# Reading an antibody interface on a bacterial toxin

The surface this antibody Fv covers is made of helices, strands and a neighbouring loop, with charged side chains set among hydrophobic ones. It belongs to a toxin from Alphaproteobacteria, of which the sequence below may be a single domain.

Target sequence: MSEYRLTQDADDDLLKLFLYGFETFGLAQAEAYRQDMTRCFQLLADNPRLGRKADEFAPGARRHEHANHVIFYDEQRDGVLIIGIVHERSLRRLGGAKTDR

Starting design: VH: QVQLVQSGAEVKKPGASVKVSCKASGYTNGPFLLNWMRQAPGQGLEWMGWINPNFAIPTYADKFQGRVTFTLDTSISTAYMELSRLRSDDTAVYYCAREDLLLLITGYWGQGTLVTVSS VL: DVVMTQSPLSLPVTLGQPASISCRSSQSLVDSKGDSYLHWYLQKPGQSPQLLIYLASNRASGVPDRFSGSGSGTDFTLKISRVEAEDVGVYYCMQNFQSPDTFGQGTKLEIK

Computed backbone of the complex, before any changes:
Amino acid sequence: MSEYRLTQDADDDLLKLFLYGFETFGLAQAEAYRQDMTRCFQLLADNPRLGRKADEFAPGARRHEHANHVIFYDEQRDGVLIIGIVHERSLRRLGGAKTDR
Amino acid sequence: QVQLVQSGAEVKKPGASVKVSCKASGYTNGPFLLNWMRQAPGQGLEWMGWINPNFAIPTYADKFQGRVTFTLDTSISTAYMELSRLRSDDTAVYYCAREDLLLLITGYWGQGTLVTVSS
Amino acid sequence: DVVMTQSPLSLPVTLGQPASISCRSSQSLVDSKGDSYLHWYLQKPGQSPQLLIYLASNRASGVPDRFSGSGSGTDFTLKISRVEAEDVGVYYCMQNFQSPDTFGQGTKLEIK
């Protein structure tokens, strides 16, 4: 079975998102979204080329949209390494004026 | 809550370089851009660029390209802005500011660092 | 570069009265989802700038509800319904829709 791992930065992103959800919507909803996100990580681990290439953000990285967020990851031999999570509205900011879109 | 604490004021001669530090303290989790701005005495704000600690590629405003370098030392939660070949019109207060990329909530600025360039 | 033009540049106001500041961009700041990338800051005397309004109309955390932002595209307005002494300072609009980020010239609000 393919595996996913998170960098420390990606772990922190997920934690921050969870804490925001908990304070805003309560524990049940925050936990449900966290679990949904981790199911998405497993989907990417099983299908590493599913995301679009994201070289303009990090060389060799891919990105995948999930709900209102964008997941950045690297392909690995046996799955993926999740390297960051941002809000979808931030993507334009990170990509600048010359992005391939 | 995040605090950004910048290094102290500097006096430099034309042609020298200056390196301003910006240390984050408190809860600093999540993706962000660290922006750098400056404000000449009695003038408005001017954006210099940003650096992304997660993806490590800085962006520089064209005006400063080739003279400014942004760096990070993540082990001490500190960012640096280095401006070279200083001129008298580089005299300004330099600010770092955190831009949140996950929650779109922004508003943390450093206290500013006065850099004076004089003969 | 996107030029941001504020009006007025000097705004003397009687305590308790409303105030309004205009900001106009040389290019549209609205994305395909309808968000306008226009933000308002206040720099109080001797302080760093602080965010008041983001994405044209959203109040930042801790900002009193007497502050409101409106507008879309190229024309934006910051309103203060009842000016208080603590509102004194220089107000800036800023866009981060197109690189480089650019600021308006500033509007200095003073109490008469």
């Amino acid at each position: 079975m393919s595996e996913y791992r998170l960098t420390q930065d990606a772990d922190d992103d997920l934690l921050k998102l969870f804490l925001y959800g908990f304070e805003t919507f309560g524990l049940a909803q925050a936990e449900a979204y966290r679990q949904d996100m981790t199911r998405c990580f497993q989907l990417l681990a099983d299908n590493p080329r599913l995301g679009r290439k994201a070289d303009e953000f990090a060389p060799g990285a891919r990105r995948h949209e999930h709900a209102n967020h964008v997941i950045f990851y690297d392909e690995q031999r046996d799955g993926v390494l999740i390297i960051g999570i941002v809000h979808e509205r931030s993507l334009r900011r990170l990509g600048g004026a010359k992005t391939d879109r | 809550q995040v605090q950004l604490v910048q290094s102290g004021a500097e006096v430099k001669k034309p042609g020298a370089s200056v390196k301003v530090s910006c240390k984050a303290s408190g809860y600093t989790n999540g993706p962000f851009l660290l922006n750098w701005m400056r404000q000449a005495p009695g003038q408005g704000l001017e954006w210099m660029g940003w650096i992304n600690p997660n993806f490590a590629i800085p962006t520089y405003a064209d005006k400063f390209q080739g003279r400014v370098t942004f760096t990070l030392d993540t082990s001490i939660s500190t960012a640096y802005m280095e401006l070279s070949r200083l001129r008298s019109d580089d005299t300004a207060v330099y600010y770092c500011a955190r831009e949140d990329l996950l929650l779109l909530i922004t508003g943390y600025w450093g206290q500013g660092t006065l850099v004076t360039v004089s003969s | 570069d996107v030029v941001m033009t504020q009006s007025p540049l000097s705004l003397p106001v009687t305590l308790g009265q409303p105030a309004s500041i205009s900001c106009r961009s040389s290019q549209s700041l609205v994305d395909s989802k309808g968000d306008s990338y226009l933000h308002w800051y206040l720099q109080k005397p001797g302080q760093s700038p602080q965010l008041l309004i983001y994405l044209a109309s959203n109040r930042a955390s801790g900002v009193p509800d007497r502050f409101s932002g409106s507008g879309s595209g190229t024309d934006f307005t910051l309103k203060i319904s009842r000016v208080e002494a603590e509102d004194v300072g220089v107000y800036y609009c800023m866009q981060n829709f197109q690189s480089p980020d650019t600021f308006g010239q500033g509007t200095k609000l003073e109490i008469k």

Every structure here, like every gain, loss or tie, is a computational estimate rather than a measurement. Residues are numbered sequentially along each chain, not by an antibody convention. Each step alters the current lead, the best design so far, and is compared with it.

## Step 1: Light-chain K33G

Light-chain K33, in CDR-L1, forms a salt bridge with target E88. Does replacing it with glycine favour or disfavour binding?

It is predicted to do neither, and the starting design remains the current lead. Glycine makes no lasting contact, and heavy-chain F55 leaves target F72. This salt bridge seems dispensable.

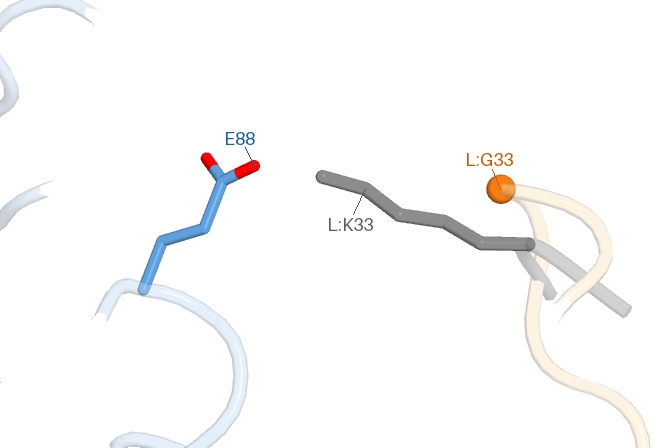
Light-chain K33G beside target E88, with the old side chain gray, the new one orange and target residues blue. The close-ups each come from a single predicted structure, whose polar contacts are dashed; only those that persist from model to model count as bonds in the text.

## Step 2: Heavy-chain N52I + light-chain F97Q

Heavy-chain N52, in CDR-H2, grazes target L94, while light-chain F97, in CDR-L3, rests against target R92 and makes a backbone hydrogen bond to it. With isoleucine and glutamine in their places, does binding go up, go down or stay flat?

Predicted binding goes far down, and the pair is dropped. No reliable bound structure emerges, so neither replacement can be singled out.

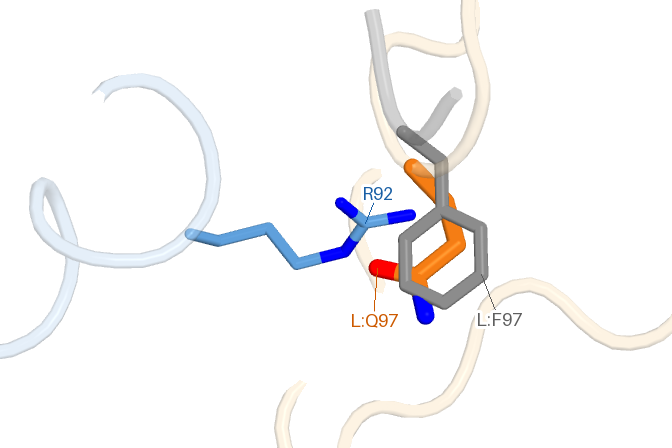
Light-chain F97Q beside target R92.

## Step 3: Heavy-chain E99Q

Heavy-chain E99, in CDR-H3, lies against target R93 in a salt bridge. Does glutamine make the binder less sticky?

Yes, it is predicted to be less sticky, so glutamate stays. The variant's placement is uncertain, but glutamine is similar in size and neutral, which suggests that the negative charge matters.

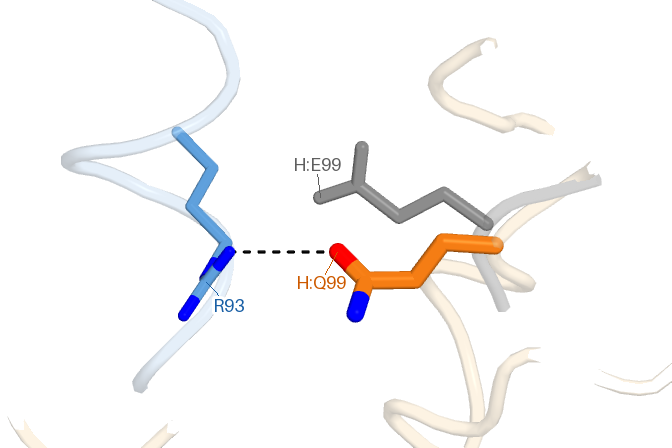
Heavy-chain E99Q beside target R93.

## Step 4: Heavy-chain G30R + light-chain F97E

Heavy-chain G30, in CDR-H1, brushes target D13 and K16, and light-chain F97 holds target R92. Do arginine and glutamate here favour or disfavour binding?

Neither, by the prediction, and they are not kept. The binder shifts: arginine forms a salt bridge with target D13, and glutamate with target R89. Heavy-chain N29 and P31 lose earlier contacts, perhaps cancelling those gains.

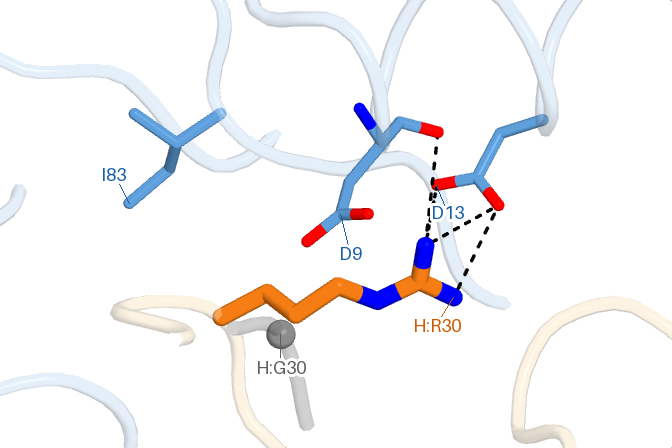
Heavy-chain G30R near target D9, D13 and I83, with the old binder laid onto the new pose.

## Step 5: Heavy-chain Y27K

Heavy-chain Y27, in CDR-H1, only just reaches target K16. Is binding up, down or flat with lysine?

Computed binding is flat, so the current lead stands. Lysine finds no steady partner, while contacts elsewhere come and go. The position appears peripheral.

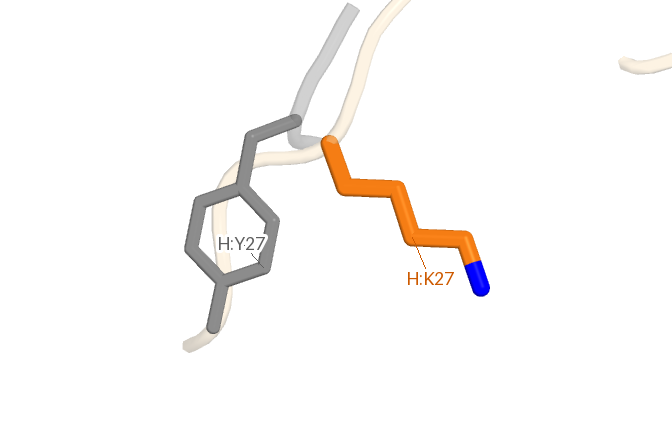
Heavy-chain Y27K, with the old binder laid onto the new pose and no target residue near enough to draw.

## Step 6: Heavy-chain L103F

Heavy-chain L103, in CDR-H3, nestles against target K16 and Y20. Does phenylalanine leave the binder less sticky?

Yes, it is modelled as less sticky, and leucine is retained. There is no trustworthy structure to inspect, though a rigid ring may suit this spot less well than the smaller leucine.

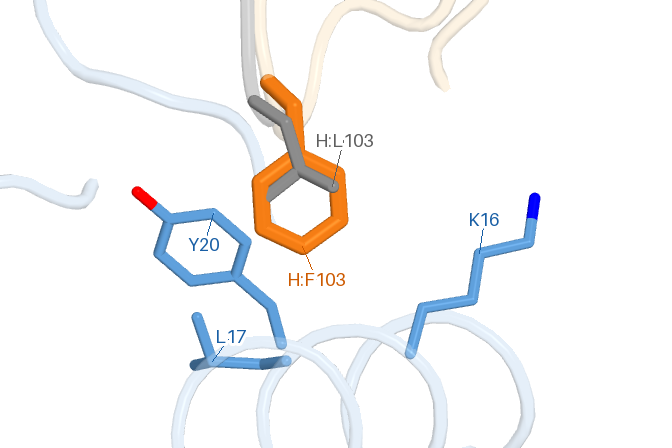
Heavy-chain L103F near target K16, L17 and Y20.

## Step 7: Heavy-chain P58T

Heavy-chain P58, in CDR-H2, has no lasting contact with the target. Does threonine favour or disfavour binding?

It strongly favours predicted binding, and this variant becomes the current lead. Threonine does not engage the target either, although heavy-chain W50 now meets target R93. The contacts hardly explain so large a gain; removing proline's backbone constraint may let the loop settle better.

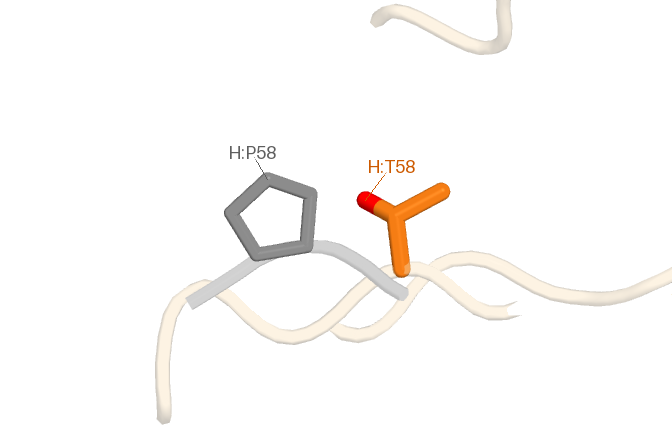
Heavy-chain P58T, with no target residue near enough to draw.

## Step 8: Heavy-chain P31L + F55Y

Heavy-chain P31, in CDR-H1, touches target D13 and V86. Heavy-chain F55, in CDR-H2, sits among target F57, F72, V86 and L94. Do leucine and tyrosine send binding up or down, or leave it flat?

Down, in the prediction, and both are discarded. Leucine touches target G84 and V86, while tyrosine contacts only target A58. Its hydroxyl may be unwelcome in the hydrophobic patch, but either replacement could be responsible.

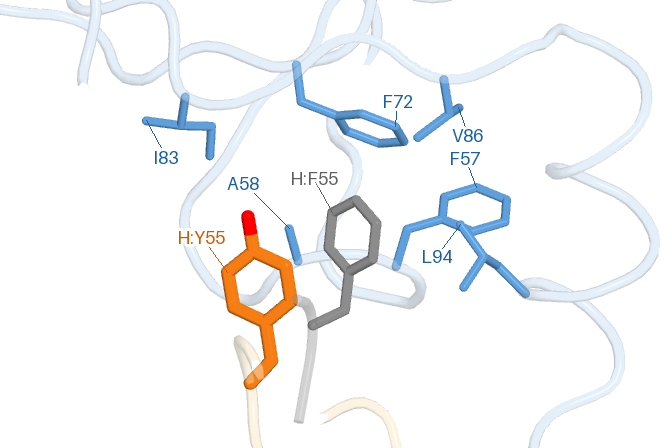
Heavy-chain F55Y with target F57, A58, F72, I83, V86 and L94.

## Step 9: Heavy-chain L101I

Heavy-chain L101, in CDR-H3, presses against target S90 and L94, and its backbone hydrogen-bonds to target S90 and the backbone of target H87. Is the binder less sticky with isoleucine?

Yes, it is predicted to be far less sticky, so leucine stays. The variant cannot be placed reliably. Isoleucine branches closer to the backbone, which could disturb both the packing and those hydrogen bonds.

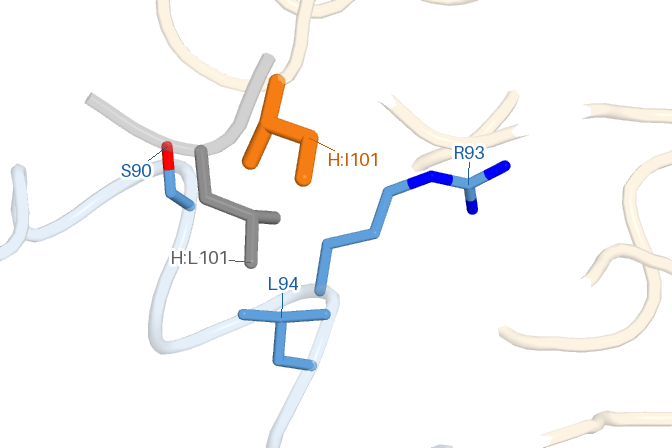
Heavy-chain L101I near target S90, R93 and L94.

## Step 10: Heavy-chain L103F

Heavy-chain L103 still lies against target K16 and Y20. Now that the current lead carries heavy-chain P58T, does phenylalanine favour or disfavour binding?

It strongly disfavours predicted binding and is set aside. Again no dependable structure results, and the change in CDR-H2 apparently does nothing to accommodate the ring.

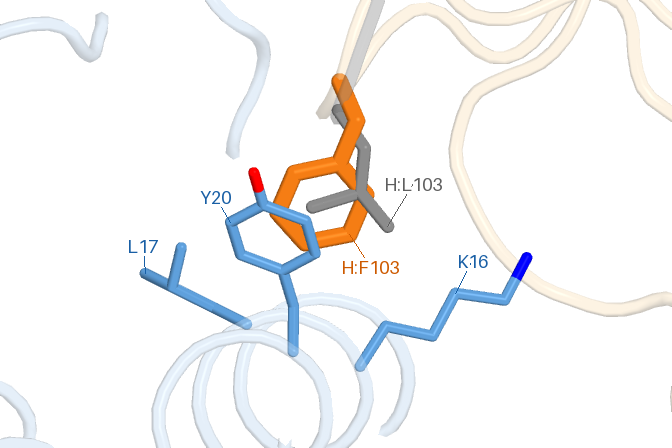
Heavy-chain L103F beside target K16, L17 and Y20.

## Step 11: Heavy-chain F55M + light-chain K33W

Heavy-chain F55 contacts target F57, F72, V86 and L94, and light-chain K33 pairs with target E88. Is binding up, down or flat with methionine and tryptophan?

Computed binding is far down, and neither is kept. Methionine retains only target L94, and tryptophan touches target E88 without a salt bridge. Since that bridge seemed dispensable in step 1, the lost aromatic packing is a plausible cause, though tryptophan's bulk could also hurt.

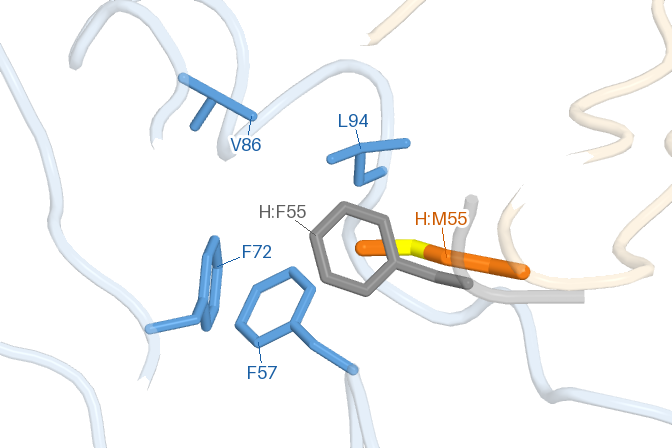
Heavy-chain F55M with target F57, F72, V86 and L94.

## Step 12: Heavy-chain I105R + light-chain N96I

Heavy-chain I105, in CDR-H3, has no steady target partner, while light-chain N96, in CDR-L3, leans on target R93. Do arginine and isoleucine, respectively, make the binder less sticky?

No, it is predicted to be much stickier, and both enter the current lead. Arginine lies against target Y20, isoleucine keeps the contact with target R93, and light-chain K33 gains a salt bridge to target E65. Arginine's flat, charged end often suits aromatic rings, and isoleucine may suit the hydrocarbon stem of target R93, but their contributions cannot be separated.

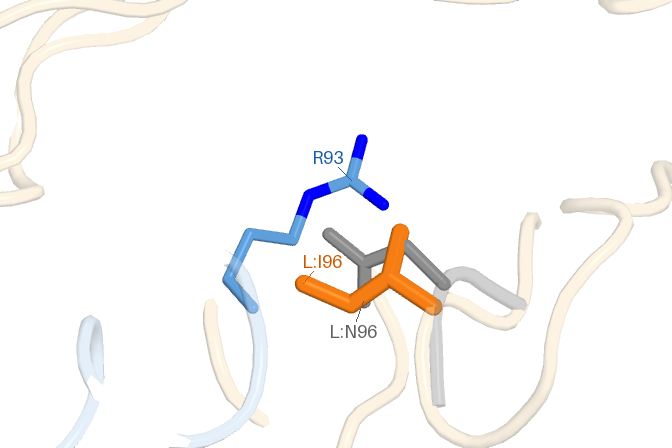
Light-chain N96I beside target R93.

## Step 13: Heavy-chain L34I + L103F

Heavy-chain L34, in CDR-H1, makes no lasting target contact, and heavy-chain L103 meets target K16 and Y20. Do isoleucine and phenylalanine together favour or disfavour binding?

They are predicted to disfavour it greatly, and the current lead is unchanged. The ring reaches the same two partners, but heavy-chain Y27 and N29 lose their hold on target K16, and heavy-chain F55 leaves target L94. The ring may fit at its neighbours' expense, consistent with steps 6 and 10, although heavy-chain L34I could contribute.

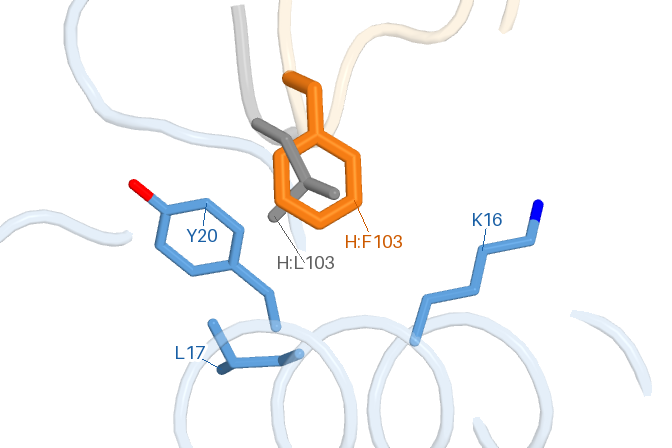
Heavy-chain L103F with target K16, L17 and Y20.

## Step 14: Heavy-chain T28I + P31M

In CDR-H1, heavy-chain T28 has no steady partner, and heavy-chain P31 touches target D13 and V86. With isoleucine and methionine, is binding up, down or flat?

Predicted binding is up, and the pair joins the current lead. Isoleucine lies along target D12, L15 and K16. Methionine keeps proline's partners, adding target G84 and a backbone hydrogen bond to target D13. Together they probably cover enough extra surface to outweigh contacts lost elsewhere, including the bridge to target E65.

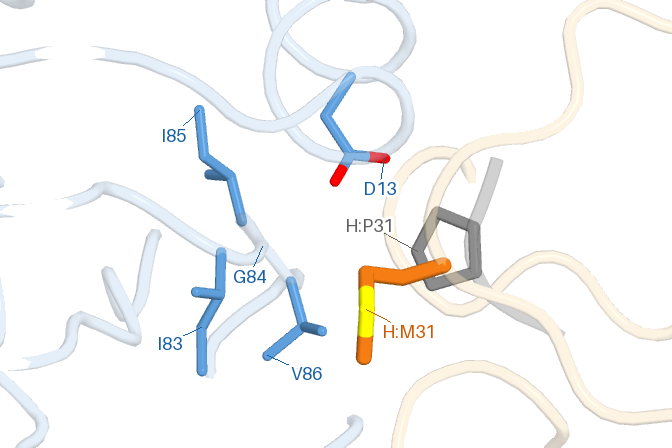
Heavy-chain P31M with target D13, I83, G84, I85 and V86.

## Step 15: Heavy-chain I28T + F55Y

Heavy-chain I28 covers target D12, L15 and K16, and heavy-chain F55 now sits against target F57, A58, F72 and I83. Is the binder less sticky with threonine and tyrosine?

Yes, it is expected to be less sticky, so both are dropped. Threonine loses touch with the helix, and tyrosine contacts only target A58 and P59. As in step 8, tyrosine leaves the aromatic patch, but either loss could explain the result.

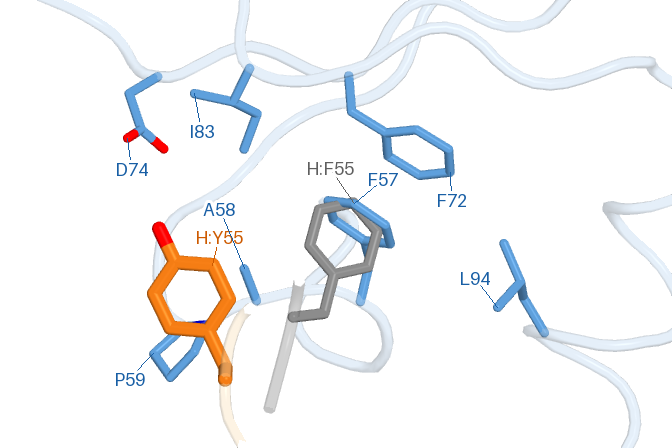
Heavy-chain F55Y with target F57, A58, P59, F72, D74, I83 and L94.

## What this target wants from a binder

The best design is the one from step 14, predicted to bind far better than the start. It carries heavy-chain T28I + P31M + P58T + I105R and light-chain N96I.

Final design: VH: QVQLVQSGAEVKKPGASVKVSCKASGYINGMFLLNWMRQAPGQGLEWMGWINPNFAITTYADKFQGRVTFTLDTSISTAYMELSRLRSDDTAVYYCAREDLLLLRTGYWGQGTLVTVSS VL: DVVMTQSPLSLPVTLGQPASISCRSSQSLVDSKGDSYLHWYLQKPGQSPQLLIYLASNRASGVPDRFSGSGSGTDFTLKISRVEAEDVGVYYCMQIFQSPDTFGQGTKLEIK

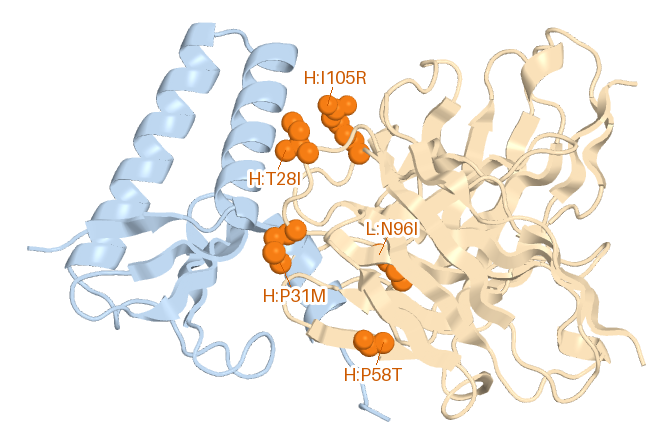
The final complex, with the target pale blue, the binder pale orange and side chains that differ from the start as orange spheres.

The predictions favour a hydrophobic centre, with heavy-chain L101 to L104 spanning the target's K16 to Y20 helix and its I85 to L94 stretch. Around it, acidic side chains meet positive charges: heavy-chain E99 and light-chain D101 pair with target R93, heavy-chain D100 with target K16, and light-chain D35 with target R89. Of these acids, only heavy-chain E99 is tested by a replacement.

They also favour phenylalanine at heavy-chain 55, against target F57 and F72, and threonine over proline at heavy-chain 58, away from direct contact. Other preferences are supported only as pairs. One is hydrophobic heavy-chain I28 and M31. The other is light-chain I96 with heavy-chain R105, which in the final model also forms a salt bridge with target E23.

The predictions argue against neutralising heavy-chain E99, or placing isoleucine at heavy-chain 101 or phenylalanine at heavy-chain 103. With less certainty about the cause, they also discourage tyrosine or methionine at heavy-chain 55, and heavy-chain N52I + light-chain F97Q. On this surface, even a chemically similar side chain can be a costly replacement.